Editing a minibinder against a nuclear transport factor 2 family protein

The target is a nuclear transport factor 2 family protein from an unclassified Neptuniibacter.

Target sequence: MDNWLSEYALALSQLNSENLSELSMHLADEVEFRDPFTHTFTHAEFIQVLDDMFNRLDDVRFDIHSHIQSDHMGVLQWTFYASNKYTGEIKFDGMSQVFADQEGKVTYHCDYWDASALMEKVPLMGRVIGFMRKRMSHQKAQV

Starting binder: SNYMIDILIEVEENPDLTKKVNSALDSAEDDEMSDDEAIELIRRIMLEYGFLLYVDSDGDIVLRKLNQ

In silico complex, binder last:
């Protein structure tokens, strides 16, 4: 399938708490998902990860800015948005590497994003991270 | 996926933790405590509430929850 990545990117950009099953049409049964903290090996596990996310956060969306397909491999560039009453706005950029099988079903999806960049966006931890980074960057700034 | 976001929500929703950590940051900002003393105090406060805060060997700031 020549355009499997474009179709997957569209599905991700339209994703919400009520259409998770429609994403299933793009996934192989044993799709592997990874991000900095999570590693799953089945379709059901991946959908559960997404469902948990929508249940804990408000206004969740992925804004897919661009994608590049090379045969069965794809790369997505996105911004994640969400909110929570304690953290406020949660916003961070990321990228995904995605593989598909001969039928255009996604078999592998790995998200790359920076956890400290995420922490910078929330009230208390953002202040803590900023303080620690400022201290680290000024340690040898005597010249 | 949601591990870091869950930890962040748990930290941000805790008013007692927030008050103690902000007090340490305020003390450093007002020169009542050195930056190194404030970082160590913040690390100990976070640990008291079940969170491990440290800088790893790559220089990345890491936040984890203990016993989860």
């Amino acid at each position: 399938m020549d355009n499997w990545l474009s179709e997957y990117a569209l599905a991700l950009s339209q994703l919400n708490s009520e259409n998770l099953s429609e994403l299933s049409m793009h996934l192989a049964d044993e799709v592997e998902f990874r991000d900095p903290f999570t590693h799953t090996f089945t379709h059901a596990e991946f959908i559960q990860v997404l469902d948990d996310m929508f249940n804990r956060l408000d206004d969740v969306r992925f804004d897919i800015h661009s994608h590049i397909q090379s045969d069965h491999m794809g790369v997505l560039q996105w911004t994640f948005y969400a909110s929570n009453k304690y953290t406020g706005e949660i916003k961070f950029d990321g990228m995904s590497q995605v593989f598909a099988d001969q039928e255009g079903k996604v078999t592998y999806h790995c998200d790359y994003w920076d956890a400290s960049a995420l922490m910078e966006k929330v009230p208390l931890m953002g202040r803590v991270i900023g303080f620690m980074r400022k201290r680290m960057s000024h340690q040898k700034a005597q010249v | 996926s949601n591990y870091m976001i869950d930890i962040l929500i748990e930290v941000e929703e805790n008013p007692d933790l927030t008050k103690k950590v902000n007090s340490a940051l305020d003390s450093a900002e007002d020169d009542e405590m050195s930056d190194d003393e404030a970082i160590e105090l913040i690390r100990r406060i976070m640990l008291e509430y079940g969170f491990l805060l440290y800088v790893d060997s790559d220089g990345d700031i890491v936040l984890r929850k203990l016993n989860q």

All structures and outcomes here come from a computational model, so they are plausible predictions that no measurement has checked.

The starting binder is the first template, the design on which edits are made. Variant 1 carries I5F and V21T, at helical positions that touch target Leu57 and Leu124, respectively. It is expected to be a weaker binder. Phe5 adds target Phe80, Ile90 and Leu118, and Thr21 keeps its partner, but the binder's N-terminal loop leaves target Phe37 and Thr38, which may outweigh the gain.

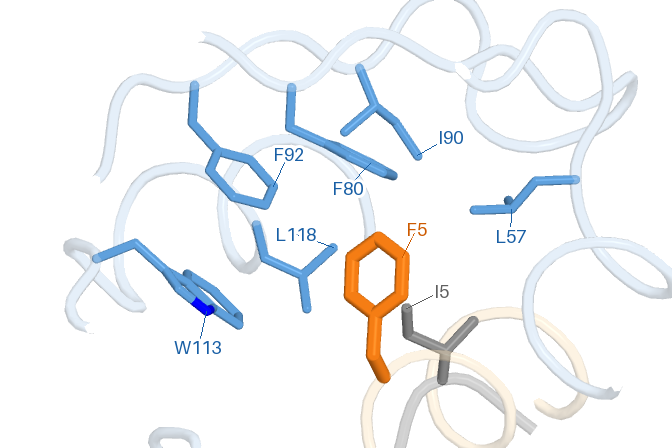
I5F, with the old side chain gray, the new one orange, and target residues including Leu57, Phe80 and Leu118 blue. In every panel, a dashed line is a polar contact in that particular model; some don't hold up in repeat predictions, and the text doesn't count them.

Variant 2 combines N2E, N22E and E37D. Binder Asn2 grazes target Met53, Asn22 hydrogen-bonds to target Arg127, and Glu37 has no steady partner. The prediction is weaker binding. Glu22 rests against target Leu124 without the hydrogen bond, and the other new acids find no lasting contact, so the added charge seems to earn little.

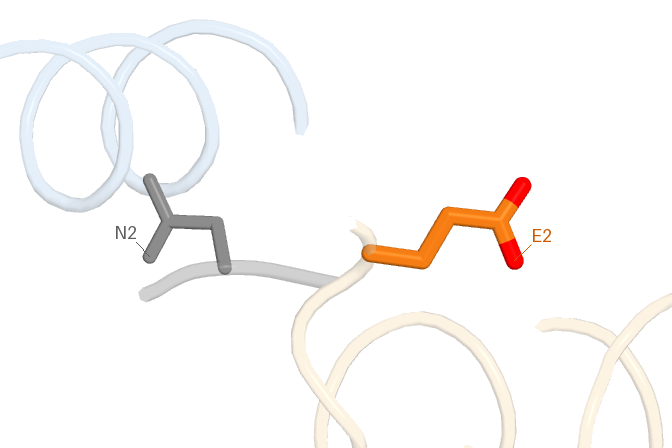
N2E, with the old binder laid onto the new pose and no target residue near enough to draw.

Variant 3 pairs L8M with V21T. Leu8, in the binder's first helix, meets target Leu118, Met119 and Met125, while Val21 meets target Leu124. A weaker binder is expected. Met8 shifts to target Phe37, Met125 and Ile129, and Thr21 keeps its contact. Threonine's hydroxyl may suit a leucine neighbour poorly, though its effect is not isolated.

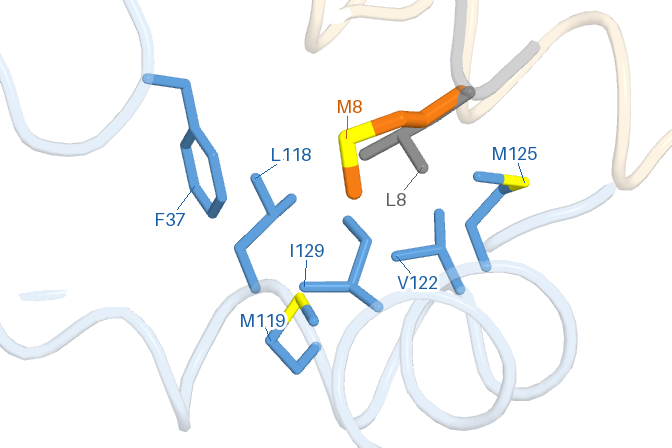
L8M among target Phe37, Leu118, Met119, Met125 and Ile129.

In variant 4 the edits are N2Y, Y3L and D36W. Binder Asn2 brushes target Met53, Tyr3 lies on target Phe37, and Asp36 forms a salt bridge with target Arg135. Predicted binding is about the same, and the template stays. Tyr2 gains target Asp52 and a hydrogen bond to Arg56, while Leu3 keeps its partner. The gains may offset the salt bridge that Trp36 gives up.

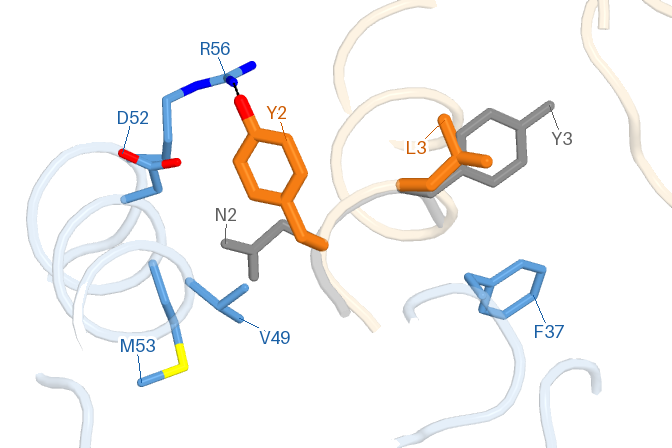
N2Y and Y3L near target Phe37, Asp52 and Arg56.

Variant 5 makes I5F and I9L in the first helix, where Ile5 touches target Leu57 and Ile9 touches target Asn84 and Thr87. It is expected to bind more weakly. Phe5 adds target Ile90 and Leu118, but Leu9 turns to target Arg56 and the binder's N-terminal contacts rearrange, suggesting a less favorable seating of the helix.

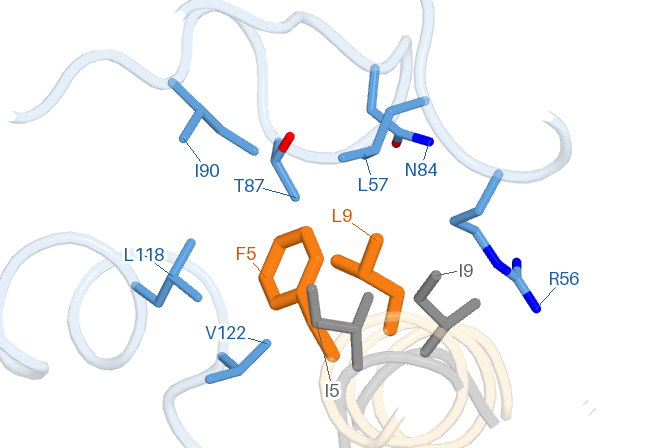
I9L and I5F with target Arg56, Leu57, Asn84, Thr87 and Leu118.

Variant 6 brings S1E, D35N and I61T. Binder Ser1 has a backbone hydrogen bond with target Thr38, binder Asp35 lies against target Phe131 and Arg135, and Ile61, on the second strand, contacts target Ile129 and Met132. The model expects a far weaker binder. Glu1 loses the bond, Asn35 keeps both partners, and Thr61 trades target Met132 for Met119. A smaller, polar residue in this greasy patch is a plausible cost, as is binder Asp60 nearing the like-charged target Asp114.

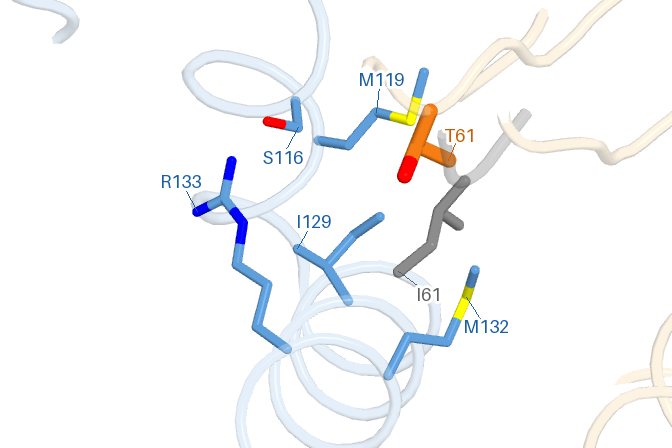
I61T beside target Met119, Ile129 and Met132.

Variant 7 joins D6F to L8M. Binder Asp6 is salt-bridged to target Arg56, and Leu8 sits on target Leu118, Met119 and Met125. Binding is predicted to weaken. Phe6 spreads over target Asp52, Met53, Arg56 and Leu57, and Met8 adds target Phe37 and Val122. The extra packing may not repay the loss of the salt bridge and of binder Ser1's hydrogen bond.

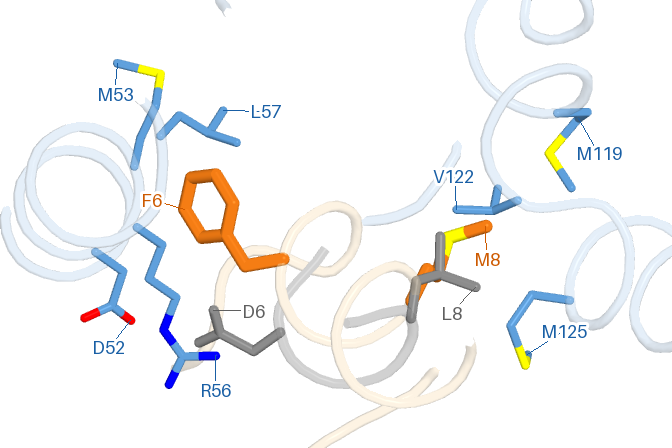
L8M and D6F with target Met53, Arg56, Leu57, Met119 and Met125.

Variant 8 has Y3N and E10D. Binder Tyr3 touches target Phe37, whereas Glu10 has no stable contact. No real change in binding is expected, so neither edit is kept. Asn3 only skims target Thr38 and Val49, but Asp10 forms a salt bridge with target Arg56, perhaps balancing the lost ring.

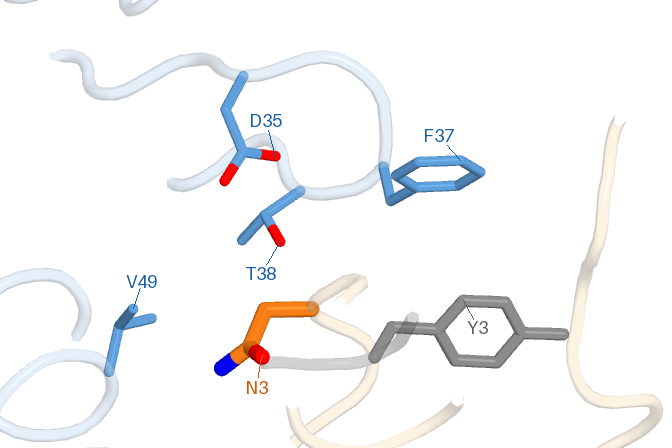
Y3N near target Asp35, Phe37, Thr38 and Val49.

The edits in variant 9 are D26E and L63V. Asp26, in the binder's second helix, pairs with target Arg127, and Leu63, on its second strand, touches target Met119 and Met125. This is expected to be a weaker binder. Glu26 loses the salt bridge and Val63 scarcely reaches the target, so side-chain length may matter even when the chemistry is conserved.

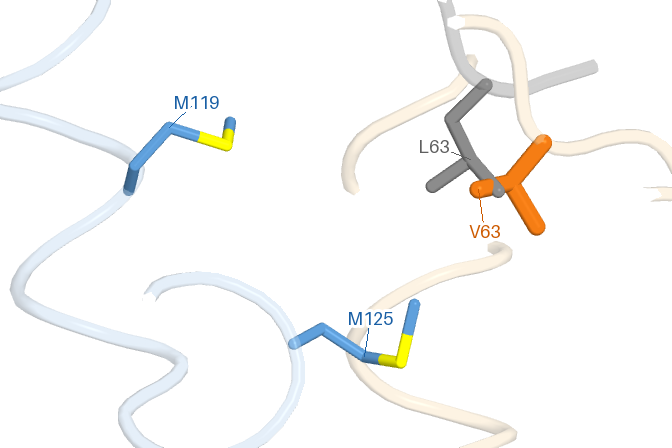
L63V beside target Met119 and Met125.

Variant 10 carries I9L and E13M, where binder Ile9 meets target Asn84 and Thr87, and Glu13 meets target Tyr86. Modelled binding is weaker. Met13 stays on that tyrosine, while Leu9 touches target Arg56, Leu57 and Asn84. These contacts do not clearly explain the decline.

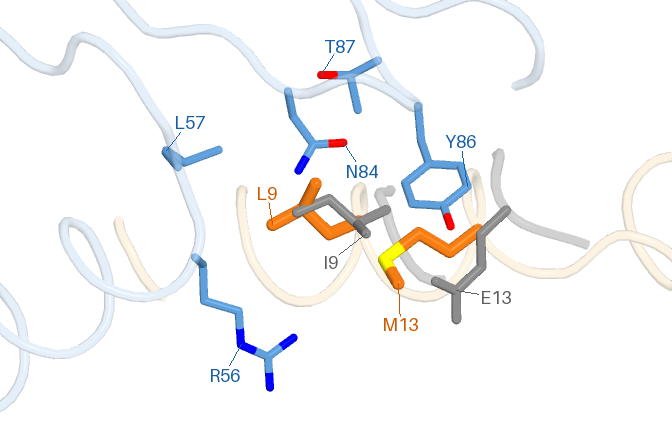
I9L and E13M with target Arg56, Leu57, Asn84 and Tyr86.

Variant 11 combines L8M, I9N and L53M. Binder Leu8 contacts the patch around target Met119, Ile9 contacts target Asn84 and Thr87, and Leu53, on the first strand, contacts target Met132. A far weaker binder is predicted. The model cannot place it reliably, so its contacts are unknown, though asparagine, being polar and a poor helix former, may unsettle the first helix.

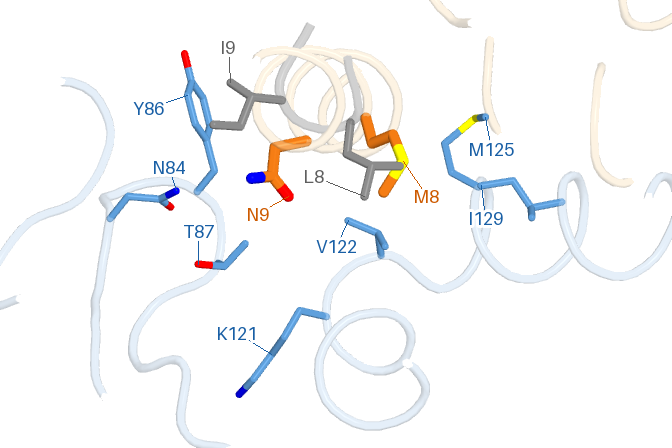
L8M and I9N with target Asn84, Thr87, Val122 and Met125.

Variant 12 introduces E12F and I42T. Binder Glu12 lies against target Tyr86, Thr87 and Val122 through Leu124, and hydrogen-bonds to the backbone of target Leu124 and Met125. Ile42, in the third helix, just grazes target Val128. The variant is expected to bind far more weakly. Thr42 now rests on that valine, and Phe12 retains some packing but neither hydrogen bond. The glutamate probably caps the exposed backbone amides at the start of a target helix, which a phenyl ring cannot do.

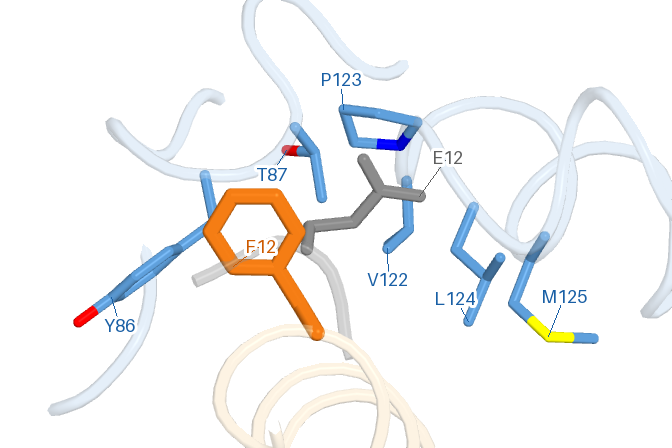
E12F with target Tyr86, Val122, Pro123, Leu124 and Met125.

Variant 13 makes I5F, D6F and E13Q. Binder Ile5 touches target Leu57, Asp6 pairs with target Arg56, and Glu13 touches target Tyr86. It is expected to be a stronger binder and becomes the template, with all three edits. Phe5 nestles among target Phe37, Leu57, Phe92, Trp113 and Leu118, Phe6 covers target Asp52, Met53, Arg56 and Leu57, and Gln13 keeps its partner. Each phenylalanine appeared earlier in variants predicted to be weaker, so the rings may fill this largely hydrophobic site best together, although Gln13 or the absence of the earlier companion edits could also matter.

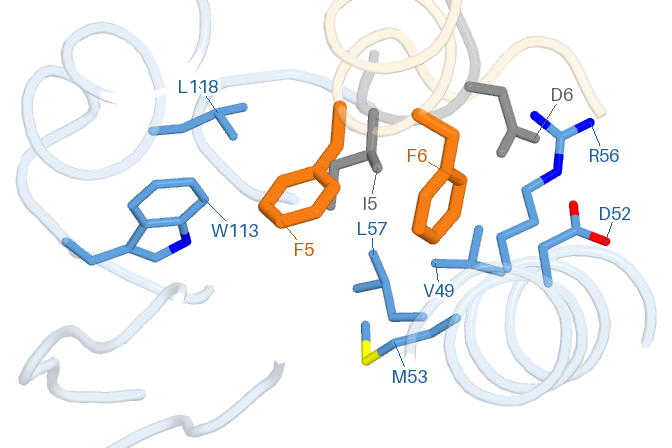
I5F and D6F among target Met53, Arg56, Leu57, Trp113 and Leu118.

Variant 14 applies E10L and I61D to the new template, in which Glu10 pairs with target Arg56 and Ile61 touches target Ile129, Met132 and Met136. The expectation is a far weaker binder. Leu10 has no steady partner, and Asp61 exchanges its packing for a salt bridge with target Arg133. As with threonine earlier, a polar residue seems a poor match for this patch.

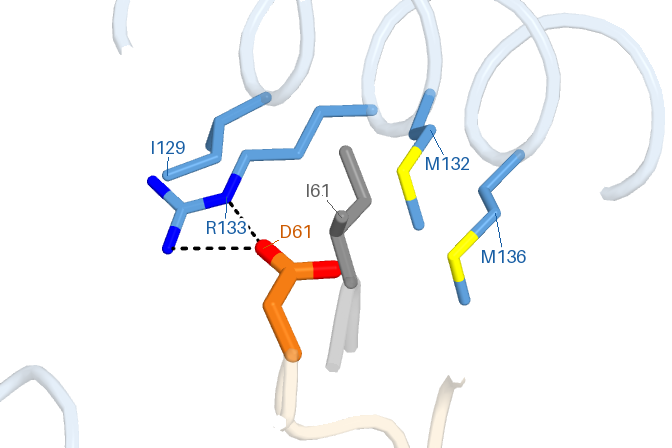
I61D with target Ile129, Met132, Arg133 and Met136.

Variant 15 carries F6P, V11R and L25R. Binder Phe6 covers the surface around target Met53, Val11 touches target Met125, and Leu25 touches target Arg127 and Phe131. Predicted binding is far weaker, and no dependable pose emerges. Proline may distort the first helix, and the arginines bring positive charge to sites of nonpolar packing.

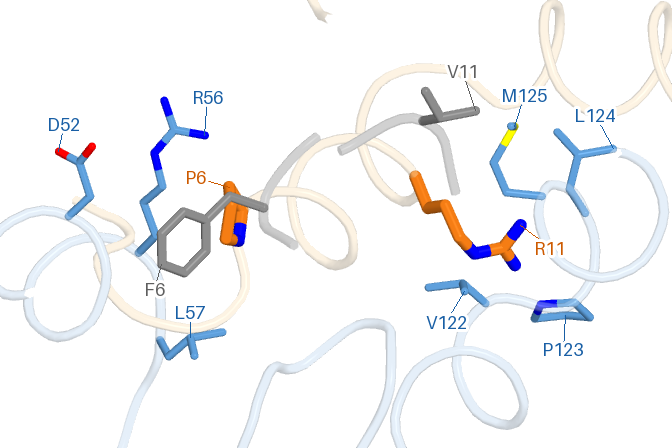
F6P and V11R, laid onto the template's pose, near target Arg56, Leu57 and Met125.

In variant 16 the edits are L8K, E12R and E29G. Binder Leu8 sits among target Phe37, Met119, Val122 and Met125, Glu12 bonds to the target backbone, and Glu29 pairs with target Arg127. It is expected to be a much weaker binder. Its placement is uncertain, but burying a lysine, reversing the charge at the apparent helix cap and removing a salt bridge could all contribute.

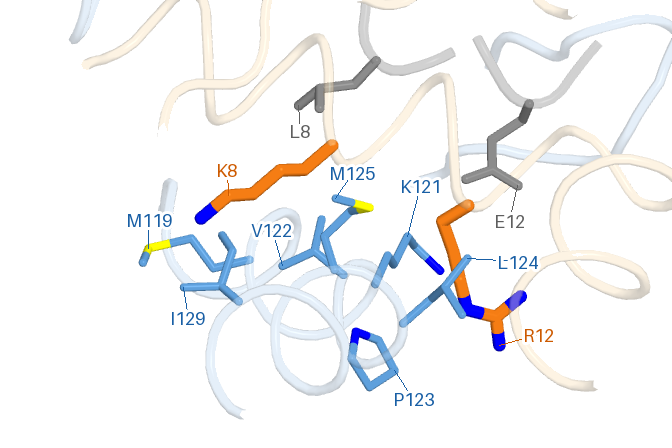
L8K and E12R with target Met119, Val122, Leu124 and Met125.

Variant 17 brings Y3E, F5D and V11M. Binder Tyr3 hydrogen-bonds to target Asp35 and touches Phe37, Thr38 and Val49. Binder Phe5 occupies the aromatic pocket, and Val11 meets target Met125. Far weaker binding is predicted. There is no trustworthy pose to inspect, but an aspartate would probably be costly to bury in that pocket, and Glu3 might repel target Asp35.

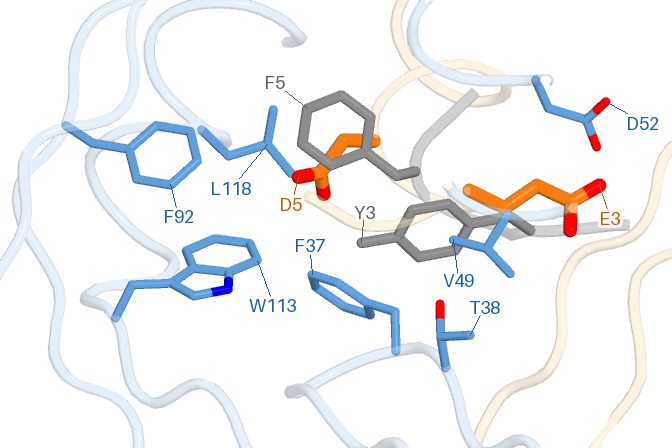
F5D and Y3E with target Phe37, Thr38, Phe92 and Trp113.

Variant 18 pairs I9L with N22E. In the template, Ile9 touches target Thr87 and Leu118, and Asn22 hydrogen-bonds to target Arg127. A stronger binder is expected, and both edits join the template. Leu9 contacts target Thr87 and Val122, while Glu22 lies on target Leu124 and forms a salt bridge with Arg127. Binder Met4 also gains a backbone-to-backbone hydrogen bond with target Phe37. Context may explain why these edits fared worse before, when Leu9 leaned toward target Arg56 and Glu22 made no salt bridge. Neither can be credited alone.

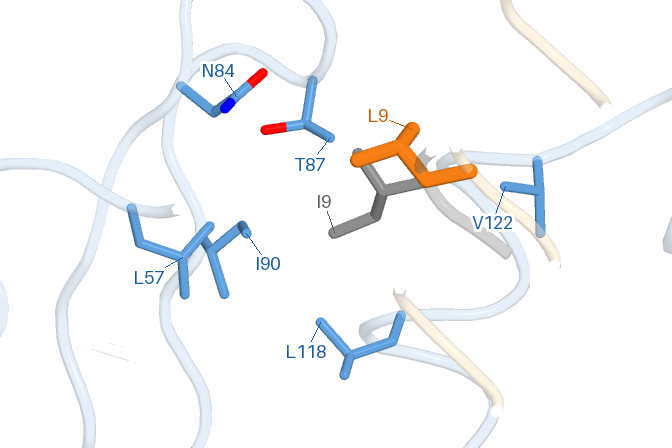
I9L near target Thr87, Leu118 and Val122.

Variant 19 makes Y3N, M4L and L8F. Binder Tyr3 contacts target Asp35, Phe37, Thr38 and Val49, Met4 holds target Phe37, and Leu8 touches target Met119, Val122 and Met125. The result is expected to be a weaker binder. Leu4 preserves its contacts and Phe8 adds target Ile129, but Asn3 has only a hydrogen bond to target Thr38. Variant 8 tolerated Y3N, so the tyrosine may matter more now that it has more partners, or Phe8 may crowd its site.

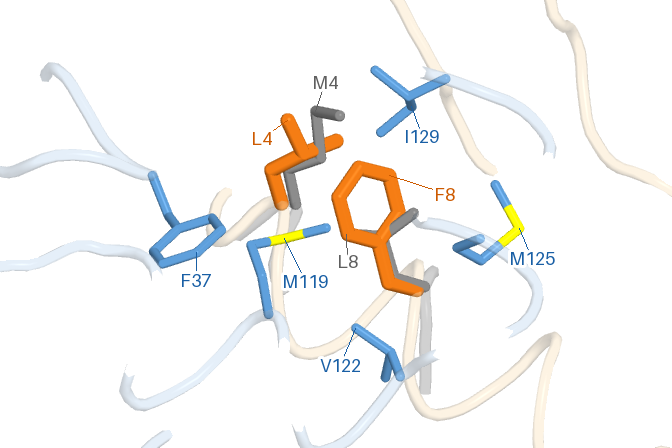
L8F and M4L among target Phe37, Met119, Val122, Met125 and Ile129.

The best design is variant 18, which carries I5F, D6F, I9L, E13Q and N22E. Its interface is modelled with confidence, and it is expected to be a far stronger binder than the start.

Final binder: SNYMFFILLEVEQNPDLTKKVESALDSAEDDEMSDDEAIELIRRIMLEYGFLLYVDSDGDIVLRKLNQ

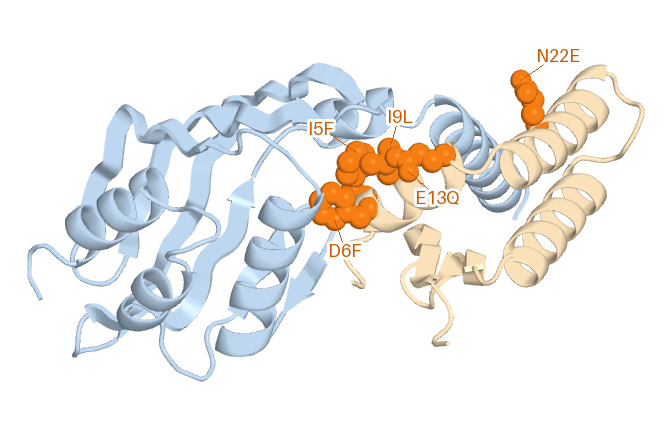
The final complex, with the target pale blue, the binder pale orange and the side chains that differ from the start as orange spheres.

The predictions favor a binder whose first helix presents a broad hydrophobic face: Phe5 against target Phe37 and Leu118, Phe6 against target Met53, Arg56 and Leu57, and Leu8, Leu9 and Val11 around target Met119, Val122 and Met125. Hydrogen bonds flank this face, from binder Tyr3 and the Met4 backbone to target Asp35 and Phe37 at one end, and from binder Glu12 to the backbone of target Leu124 and Met125 at the other.

Elsewhere they favor acids at binder positions 22, 26 and 29 around target Arg127, nonpolar Leu25 and Ile39 on target Phe131, and hydrophobic strand residues, including Leu53 and Ile61, along the target helix from Ile129 to Met136. They disfavor variants that put charged or polar residues at binder positions 5, 8, 9 or 61, replace Glu12, or place proline in the first helix. Because every variant changes several residues, these preferences are inferences, and an edit that fares poorly in one combination may still suit another.